# Side-chain replacements in a nanobody designed against a PqqD family protein

Target, a PqqD family protein from Bdellovibrionota: MNPKIKSNISWQRIEDEVLIMDTAYQKKAHSLNSTASFIWEHCNGTNSIEDIAKLLSDNYETNLAESTEDVKEVINQLKSFDLLESF

Starting binder, a 122-residue nanobody (VHH): QVQLVESGGGSAQPGGSLRLSCAVSGSLDNLYSVGWFRQAPGKQRELVARIYARNGDTNYADSVKGRFTISRDNGWNTVYLQSNSLKPEDSAVYYCNVVMSIAYGSWKVSYWGQGTQVTVSS

The predicted pose of the binder on its target:
Amino acid sequence: MNPKIKSNISWQRIEDEVLIMDTAYQKKAHSLNSTASFIWEHCNGTNSIEDIAKLLSDNYETNLAESTEDVKEVINQLKSFDLLESF
Amino acid sequence: QVQLVESGGGSAQPGGSLRLSCAVSGSLDNLYSVGWFRQAPGKQRELVARIYARNGDTNYADSVKGRFTISRDNGWNTVYLQSNSLKPEDSAVYYCNVVMSIAYGSWKVSYWGQGTQVTVSS
Repeated sequence: MNPKIKSNISWQRIEDEVLIMDTAYQKKAHSLNSTASFIWEHCNGTNSIEDIAKLLSDNYETNLAESTEDVKEVINQLKSFDLLESF
Repeated sequence: QVQLVESGGGSAQPGGSLRLSCAVSGSLDNLYSVGWFRQAPGKQRELVARIYARNGDTNYADSVKGRFTISRDNGWNTVYLQSNSLKPEDSAVYYCNVVMSIAYGSWKVSYWGQGTQVTVSS
């Protein structure tokens, strides 16, 4: 219910974007734009998907419905890359 | 996920040619670009050539223009770098790089191969 990024993932924010080094099985790097970076940084174990969507809609020029879709998509991709703690 | 297998590296004489191959498997639905990078000892990794999936546009480093050609098969399952007129300064480890664009363009994922050594005798 409350997504949390794994604590052992190497990542950093450079300006508007988060860069993630994901080297578990194959050399991968992820580059997230400003809104995906915002979502990433709010996956701290205390925010629900709905909470993150509201925060996104409050801070970007987007409505809650669009924000919810964006958050769900980013969370699904985080799950598929095994970047989230179990929840 | 995407799997990459590079091949075609080796030794060449100045003026010679090598053809590098990158075999790409896995889902390519969100393919953004495929490219070749290289890294010589003590230098930063640099772009050599890239081809974009959307429109087939290519981009080459100035140091290889006219000598190197990037191409691909119809399904993007193999991407090639034809490396002609090789010079000693082309000696490096060459890496295949696949970029996916997902989440409506908000997220780029780069995959890298293990690299293949190209050595051009001096």

The site combines a target strand, K28 to L32, with a helical face running from E73 to F81. The binder's CDR3 loop lies along the strand, making backbone hydrogen bonds, and extends side chains toward the helix. Numbering is sequential along each chain and follows no antibody scheme.

All structures and outcomes here are computed predictions, with no experimental check. Each trial modifies the incumbent, meaning the best design so far, and is compared with it. Every replacement is in the binder's CDR3.

## 1. I102L

Binder I102 rests against Q77 and F81 on the target helix. When you put leucine there, predicted affinity falls, and the incumbent stays. The variant has no reliable placement on the target, so its contacts can't be read. Leucine is the same size as isoleucine but branches farther from the backbone, so shape may matter here.

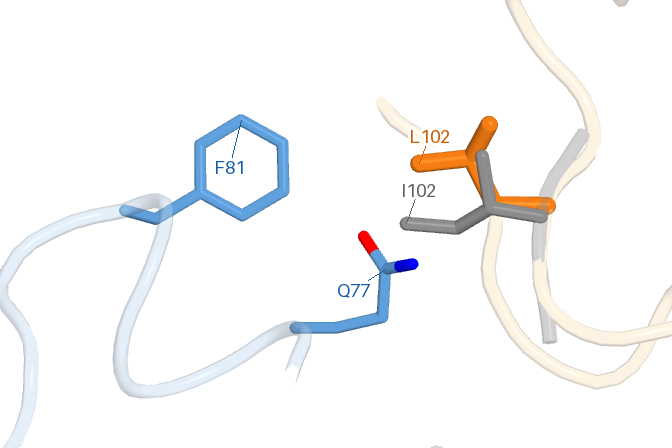
I102L beside target Q77 and F81, with the old side chain gray, the new one orange and target residues blue, as in all the close-ups. Throughout, dashed lines are the polar contacts of just the one model drawn; the text counts only contacts that most of the models share.

## 2. A103L

Binder A103 only grazes target E73. Upon A103L, the complex is predicted to form more readily, and this becomes the incumbent. L103 lies against target V74 and Q77. The longer nonpolar side chain probably covers helix surface that alanine's methyl group can't reach.

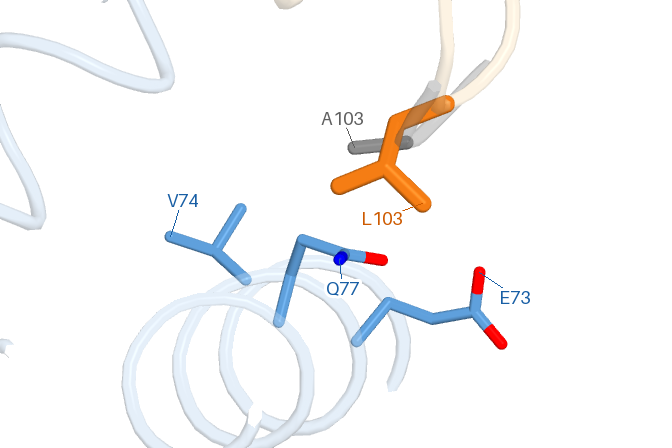
A103L with target E73, V74 and Q77.

## 3. I102F

This trial swaps binder I102, which touches target Q77 and F81, for an aromatic residue. The variant is predicted to bind about as well as the incumbent, which is kept. F102 contacts the same residues, and binder W107 picks up target L83. There seems to be room for a ring, though it brings no clear benefit alone.

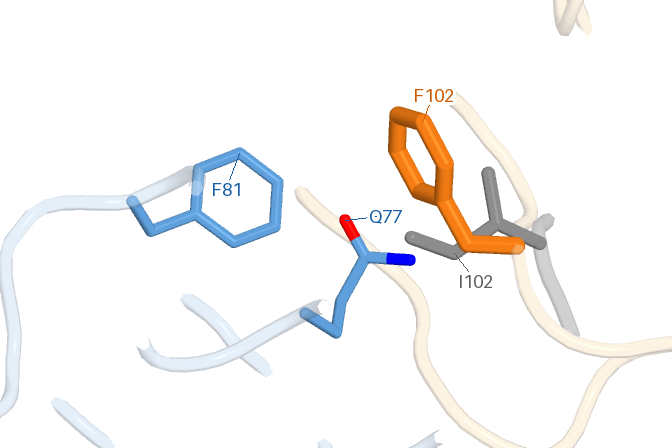
I102F with target Q77 and F81.

## 4. W107I

Binder W107 hydrogen-bonds to target H30 and nestles among H30, L32, V74, Q77, L78 and F81. Predicted affinity for W107I is far lower, so the incumbent stands. No dependable binding arrangement emerges. Isoleucine is hydrophobic, but it is probably too small to span this pocket between strand and helix, and its side chain can't hydrogen-bond.

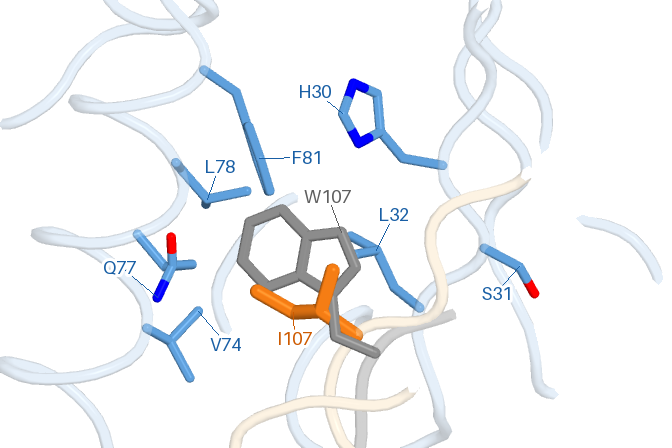
W107I with target H30, L32, V74, Q77, L78 and F81.

## 5. I102V

Valine keeps the branching of binder I102, the neighbor of target Q77 and F81, with one carbon fewer. When you put it in, predicted affinity drops sharply, and the replacement is discarded. V102 still touches Q77 but misses F81, while binder W107 loses target V74. Reaching F81 likely helps seat the whole loop.

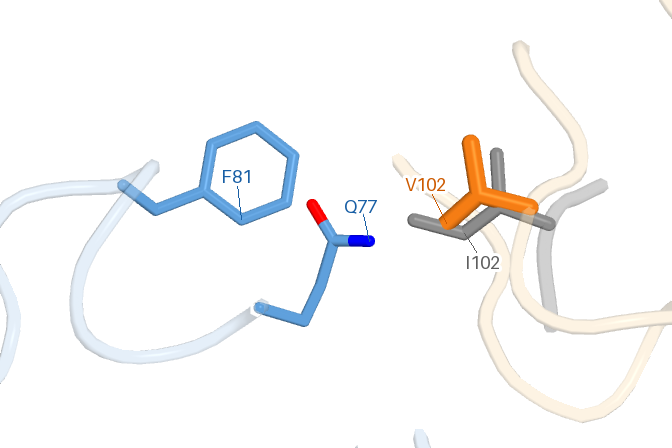
I102V with target Q77 and F81.

## 6. L103P and Y111F

Binder L103 sits against target V74 and Q77, and binder Y111 against target K28. With both replaced, the complex is predicted to form much less readily, and neither replacement is kept. The model finds no convincing placement. Proline restricts the backbone and phenylalanine lacks tyrosine's hydroxyl, but this trial can't separate those effects.

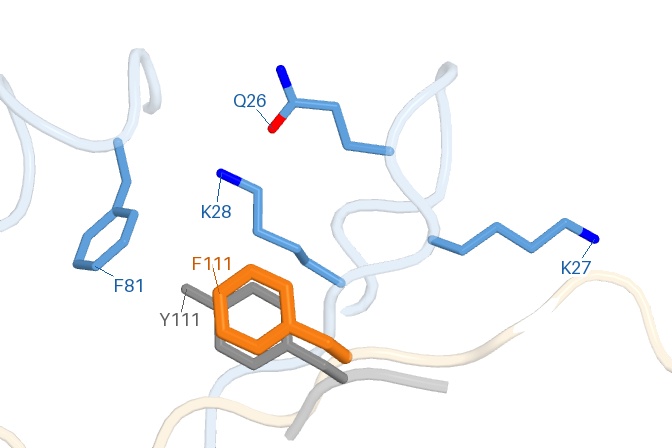
Y111F with target Q26, K27, K28 and F81.

## 7. Y111P

Binder Y111 leans on target K28, at one end of the paired strands. Y111P is predicted to be a much weaker binder, leaving the incumbent in place. Its position on the target is uncertain. Proline removes the aromatic ring and fits poorly in a strand, so it may disturb the neighboring backbone hydrogen bonds too.

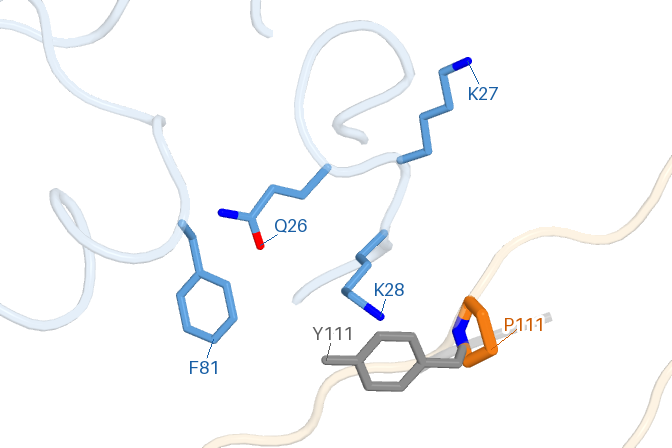
Y111P with target Q26, K27, K28 and F81.

## 8. S106V and S110K

Binder S106 and S110 make backbone hydrogen bonds to target N33 and A29, respectively. Predicted affinity for the double variant is lower, and it is set aside. Both bonds survive and V106 adds contact with N33, but K110 gains nothing and binder W107 loses target V74. A less snug tryptophan could explain the result, with either replacement responsible.

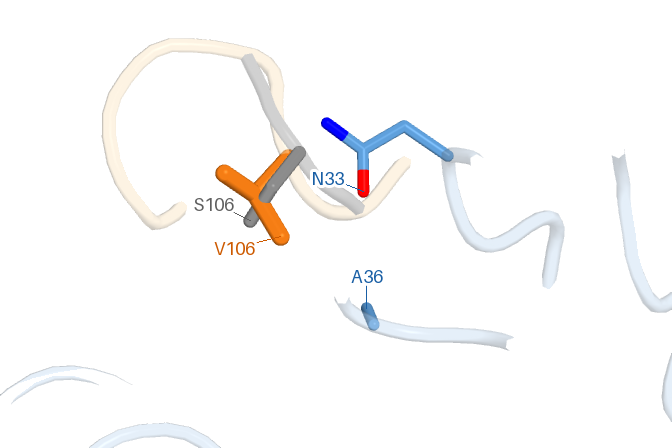
S106V with target N33 and A36.

## 9. K108L and Y111E

Binder K108 pairs through its backbone with target S31, while binder Y111 touches target K28. When you put in both replacements, predicted affinity falls steeply, so the incumbent remains. There is no trustworthy complex to inspect. A glutamate near K28 might look attractive, but the variant also gives up an aromatic ring and a lysine, and either loss could matter.

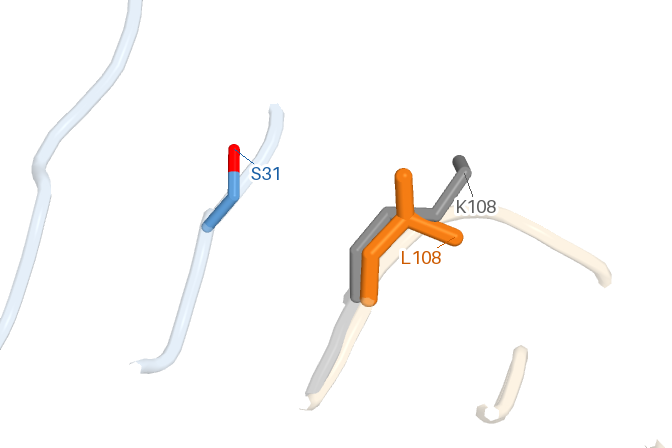
K108L with target S31.

## 10. S106N

Binder S106 meets target N33 through a backbone hydrogen bond. Upon S106N, the complex is predicted to form less readily, and serine stays. N106 keeps that bond, adds another to N33 and packs against it. However, binder I102 loses target F81 and binder L103 loses target Q77. The polar gain apparently fails to pay for poorer packing on the helix.

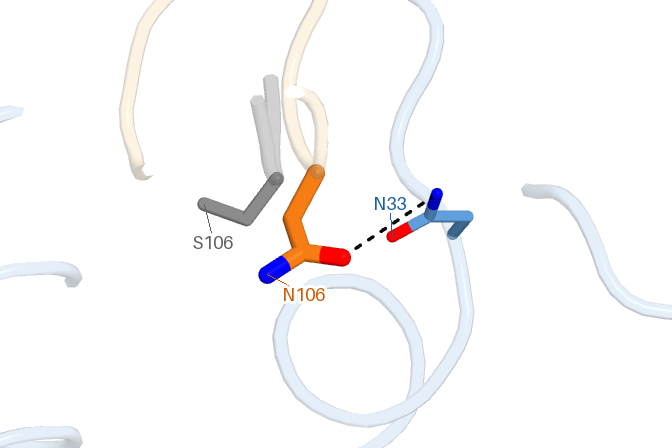
S106N with target N33.

## 11. L103F

Binder L103 covers target V74 and Q77. L103F is predicted to be a far weaker binder than the incumbent and is dropped. The model can't place it with confidence. Since leucine improves on alanine, this spot probably rewards moderate bulk but can't accommodate a rigid ring.

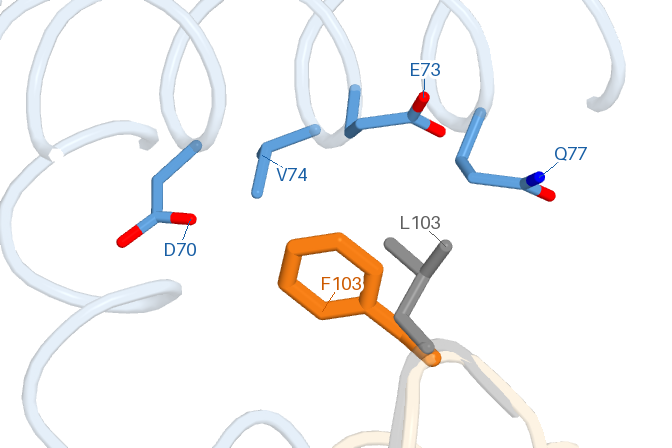
L103F with target D70, E73, V74 and Q77.

## 12. S110P

The backbone of binder S110 hydrogen-bonds to target A29. Predicted affinity for S110P is much lower, and the incumbent is unchanged. No reliable bound structure results. Proline has no backbone NH to donate, so it likely interrupts the pairing with the target strand.

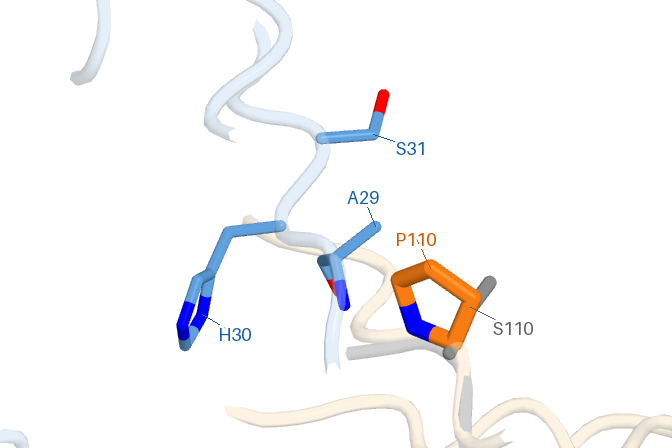
S110P, overlaid on the earlier design's pose, with target A29, H30 and S31.

## 13. I102F and S106M

Binder I102 contacts target Q77 and F81, and binder S106 has its backbone bond to target N33. When you put in both replacements, predicted affinity rises, giving a new incumbent. F102 keeps Q77 and F81, and binder W107 again gains target L83. M106 retains the backbone bond and stretches across target N33, T35 and A36.

Because I102F alone makes little difference, the gain probably comes from methionine, possibly in cooperation with the ring. Its long, flexible side chain reaches surface that valine and asparagine don't.

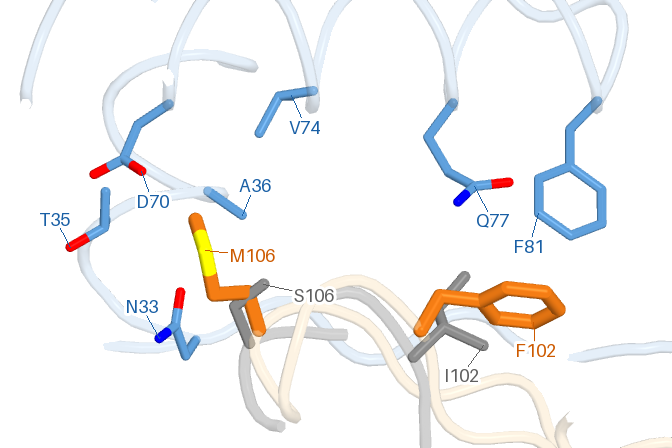
S106M and I102F with target N33, T35, A36, Q77 and F81.

## 14. S110F

Binder S110 contributes just its backbone bond to target A29. Upon S110F, the complex is predicted to form more readily, and the variant takes over as incumbent. F110 keeps the bond and lays its ring against target S31. The likely benefit is added packing with the strand pairing intact, a combination seen with neither lysine nor proline.

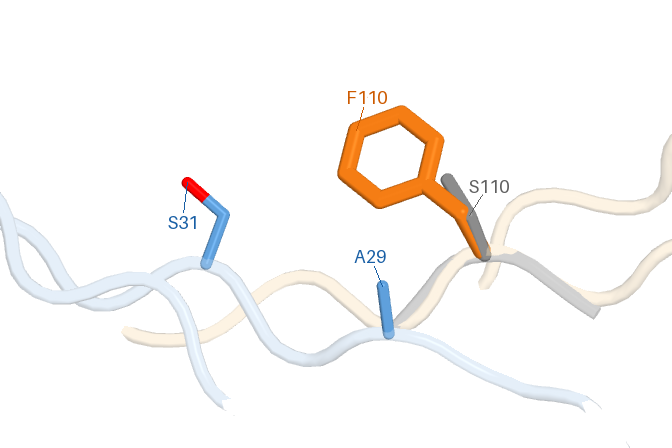
S110F with target A29 and S31.

## 15. F102G

Glycine removes the side chain that binder F102 presses against target Q77 and F81. F102G is predicted to be a much weaker binder, so phenylalanine stays. G102 has no consistent target contact. Elsewhere, binder M106 loses target A36 and binder Y111 loses target Q26, a contact it has in the incumbent. Binder L103 and Q114 gain target Q77 and K27, respectively. The loop probably shifts without its support on the helix.

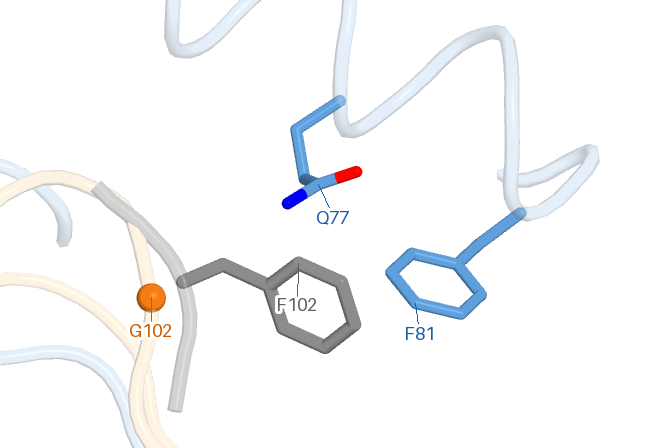
F102G with target Q77 and F81.

## 16. Y111W

Binder Y111 lies against target Q26 and K28. Predicted affinity for Y111W is lower, and tyrosine is retained. W111 touches the same residues, so the contacts don't explain the drop. The larger ring system may simply fit less comfortably.

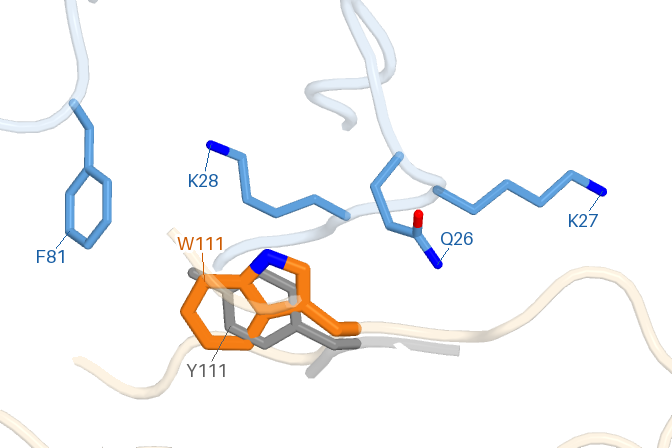
Y111W with target Q26, K27, K28 and F81.

## 17. K108Q

Binder K108 engages target S31 through its backbone. When you put glutamine there, predicted affinity falls, and the incumbent holds. The backbone bond persists, binder L103 gains target Q77 and binder Y111 loses target Q26. These shifts offer no clear explanation, although lysine's charge or length may help indirectly.

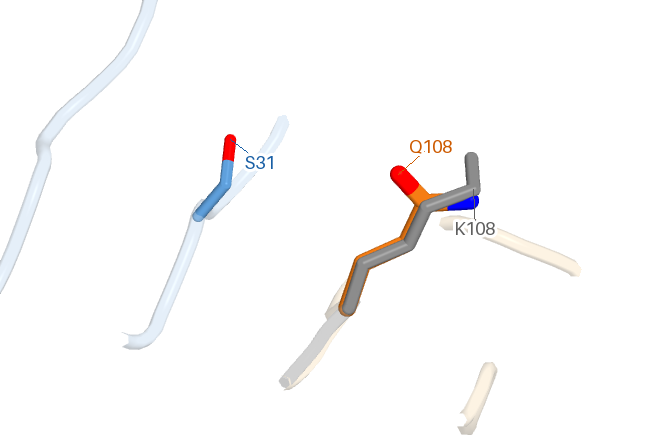
K108Q with target S31.

## 18. W107Q

Binder W107 hydrogen-bonds to target H30 and fills the pocket lined by H30, L32, V74, Q77, L78, F81 and now L83. Upon W107Q, the complex is predicted to form far less readily, and the replacement is rejected. Q107 still bonds to H30 but packs only against L32. Binder L103 gains target Q77, and binder Y111 loses target Q26. Taken with the isoleucine result, this suggests the pocket needs tryptophan's broad ring, since neither a hydrogen bond nor a smaller hydrophobe is enough.

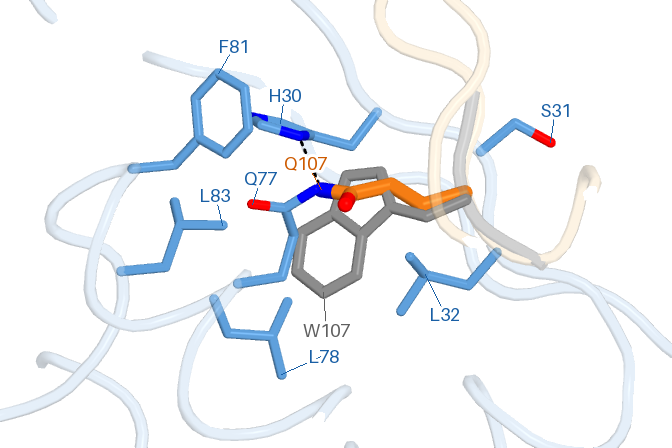
W107Q with target H30, L32, Q77, L78, F81 and L83.

## The resulting design

The overall best comes from trial 14 and carries I102F, A103L, S106M and S110F: QVQLVESGGGSAQPGGSLRLSCAVSGSLDNLYSVGWFRQAPGKQRELVARIYARNGDTNYADSVKGRFTISRDNGWNTVYLQSNSLKPEDSAVYYCNVVMSFLYGMWKVFYWGQGTQVTVSS

It is predicted to bind far better than the starting design, though the modelled interface is only moderately confident.

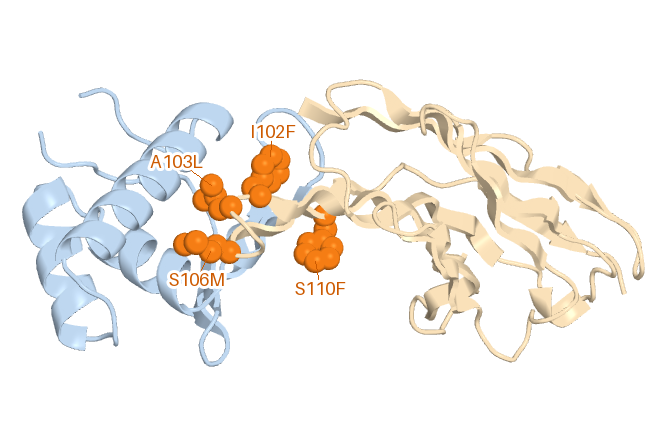
The whole final complex, with the target pale blue, the binder pale orange and side chains that differ from the start shown as orange spheres.

## What this target wants from a binder

The predictions favor a CDR3 that pairs with the target strand while covering the adjacent helix. Binder W107 is the anchor between them. Binder 102 needs to reach target Q77 and F81, which isoleucine and phenylalanine both do. At binder 103, leucine suits the surface around target V74.

Along the strand, the predictions favor keeping the backbone bonds from binder 106, 108 and 110 to target N33, S31 and A29. Methionine at 106, as tested alongside F102, and phenylalanine at 110 add packing to those bonds. Lysine at 108 and tyrosine at 111 outperform the alternatives tried. Binder V109 touches target K28, H30 and F81, but no trial tests it.

The predictions argue against replacing W107, against leucine or smaller residues at 102, and against phenylalanine at 103. They also disfavor proline in the paired strand, and extra hydrogen bonds that come at the cost of packing on the helix.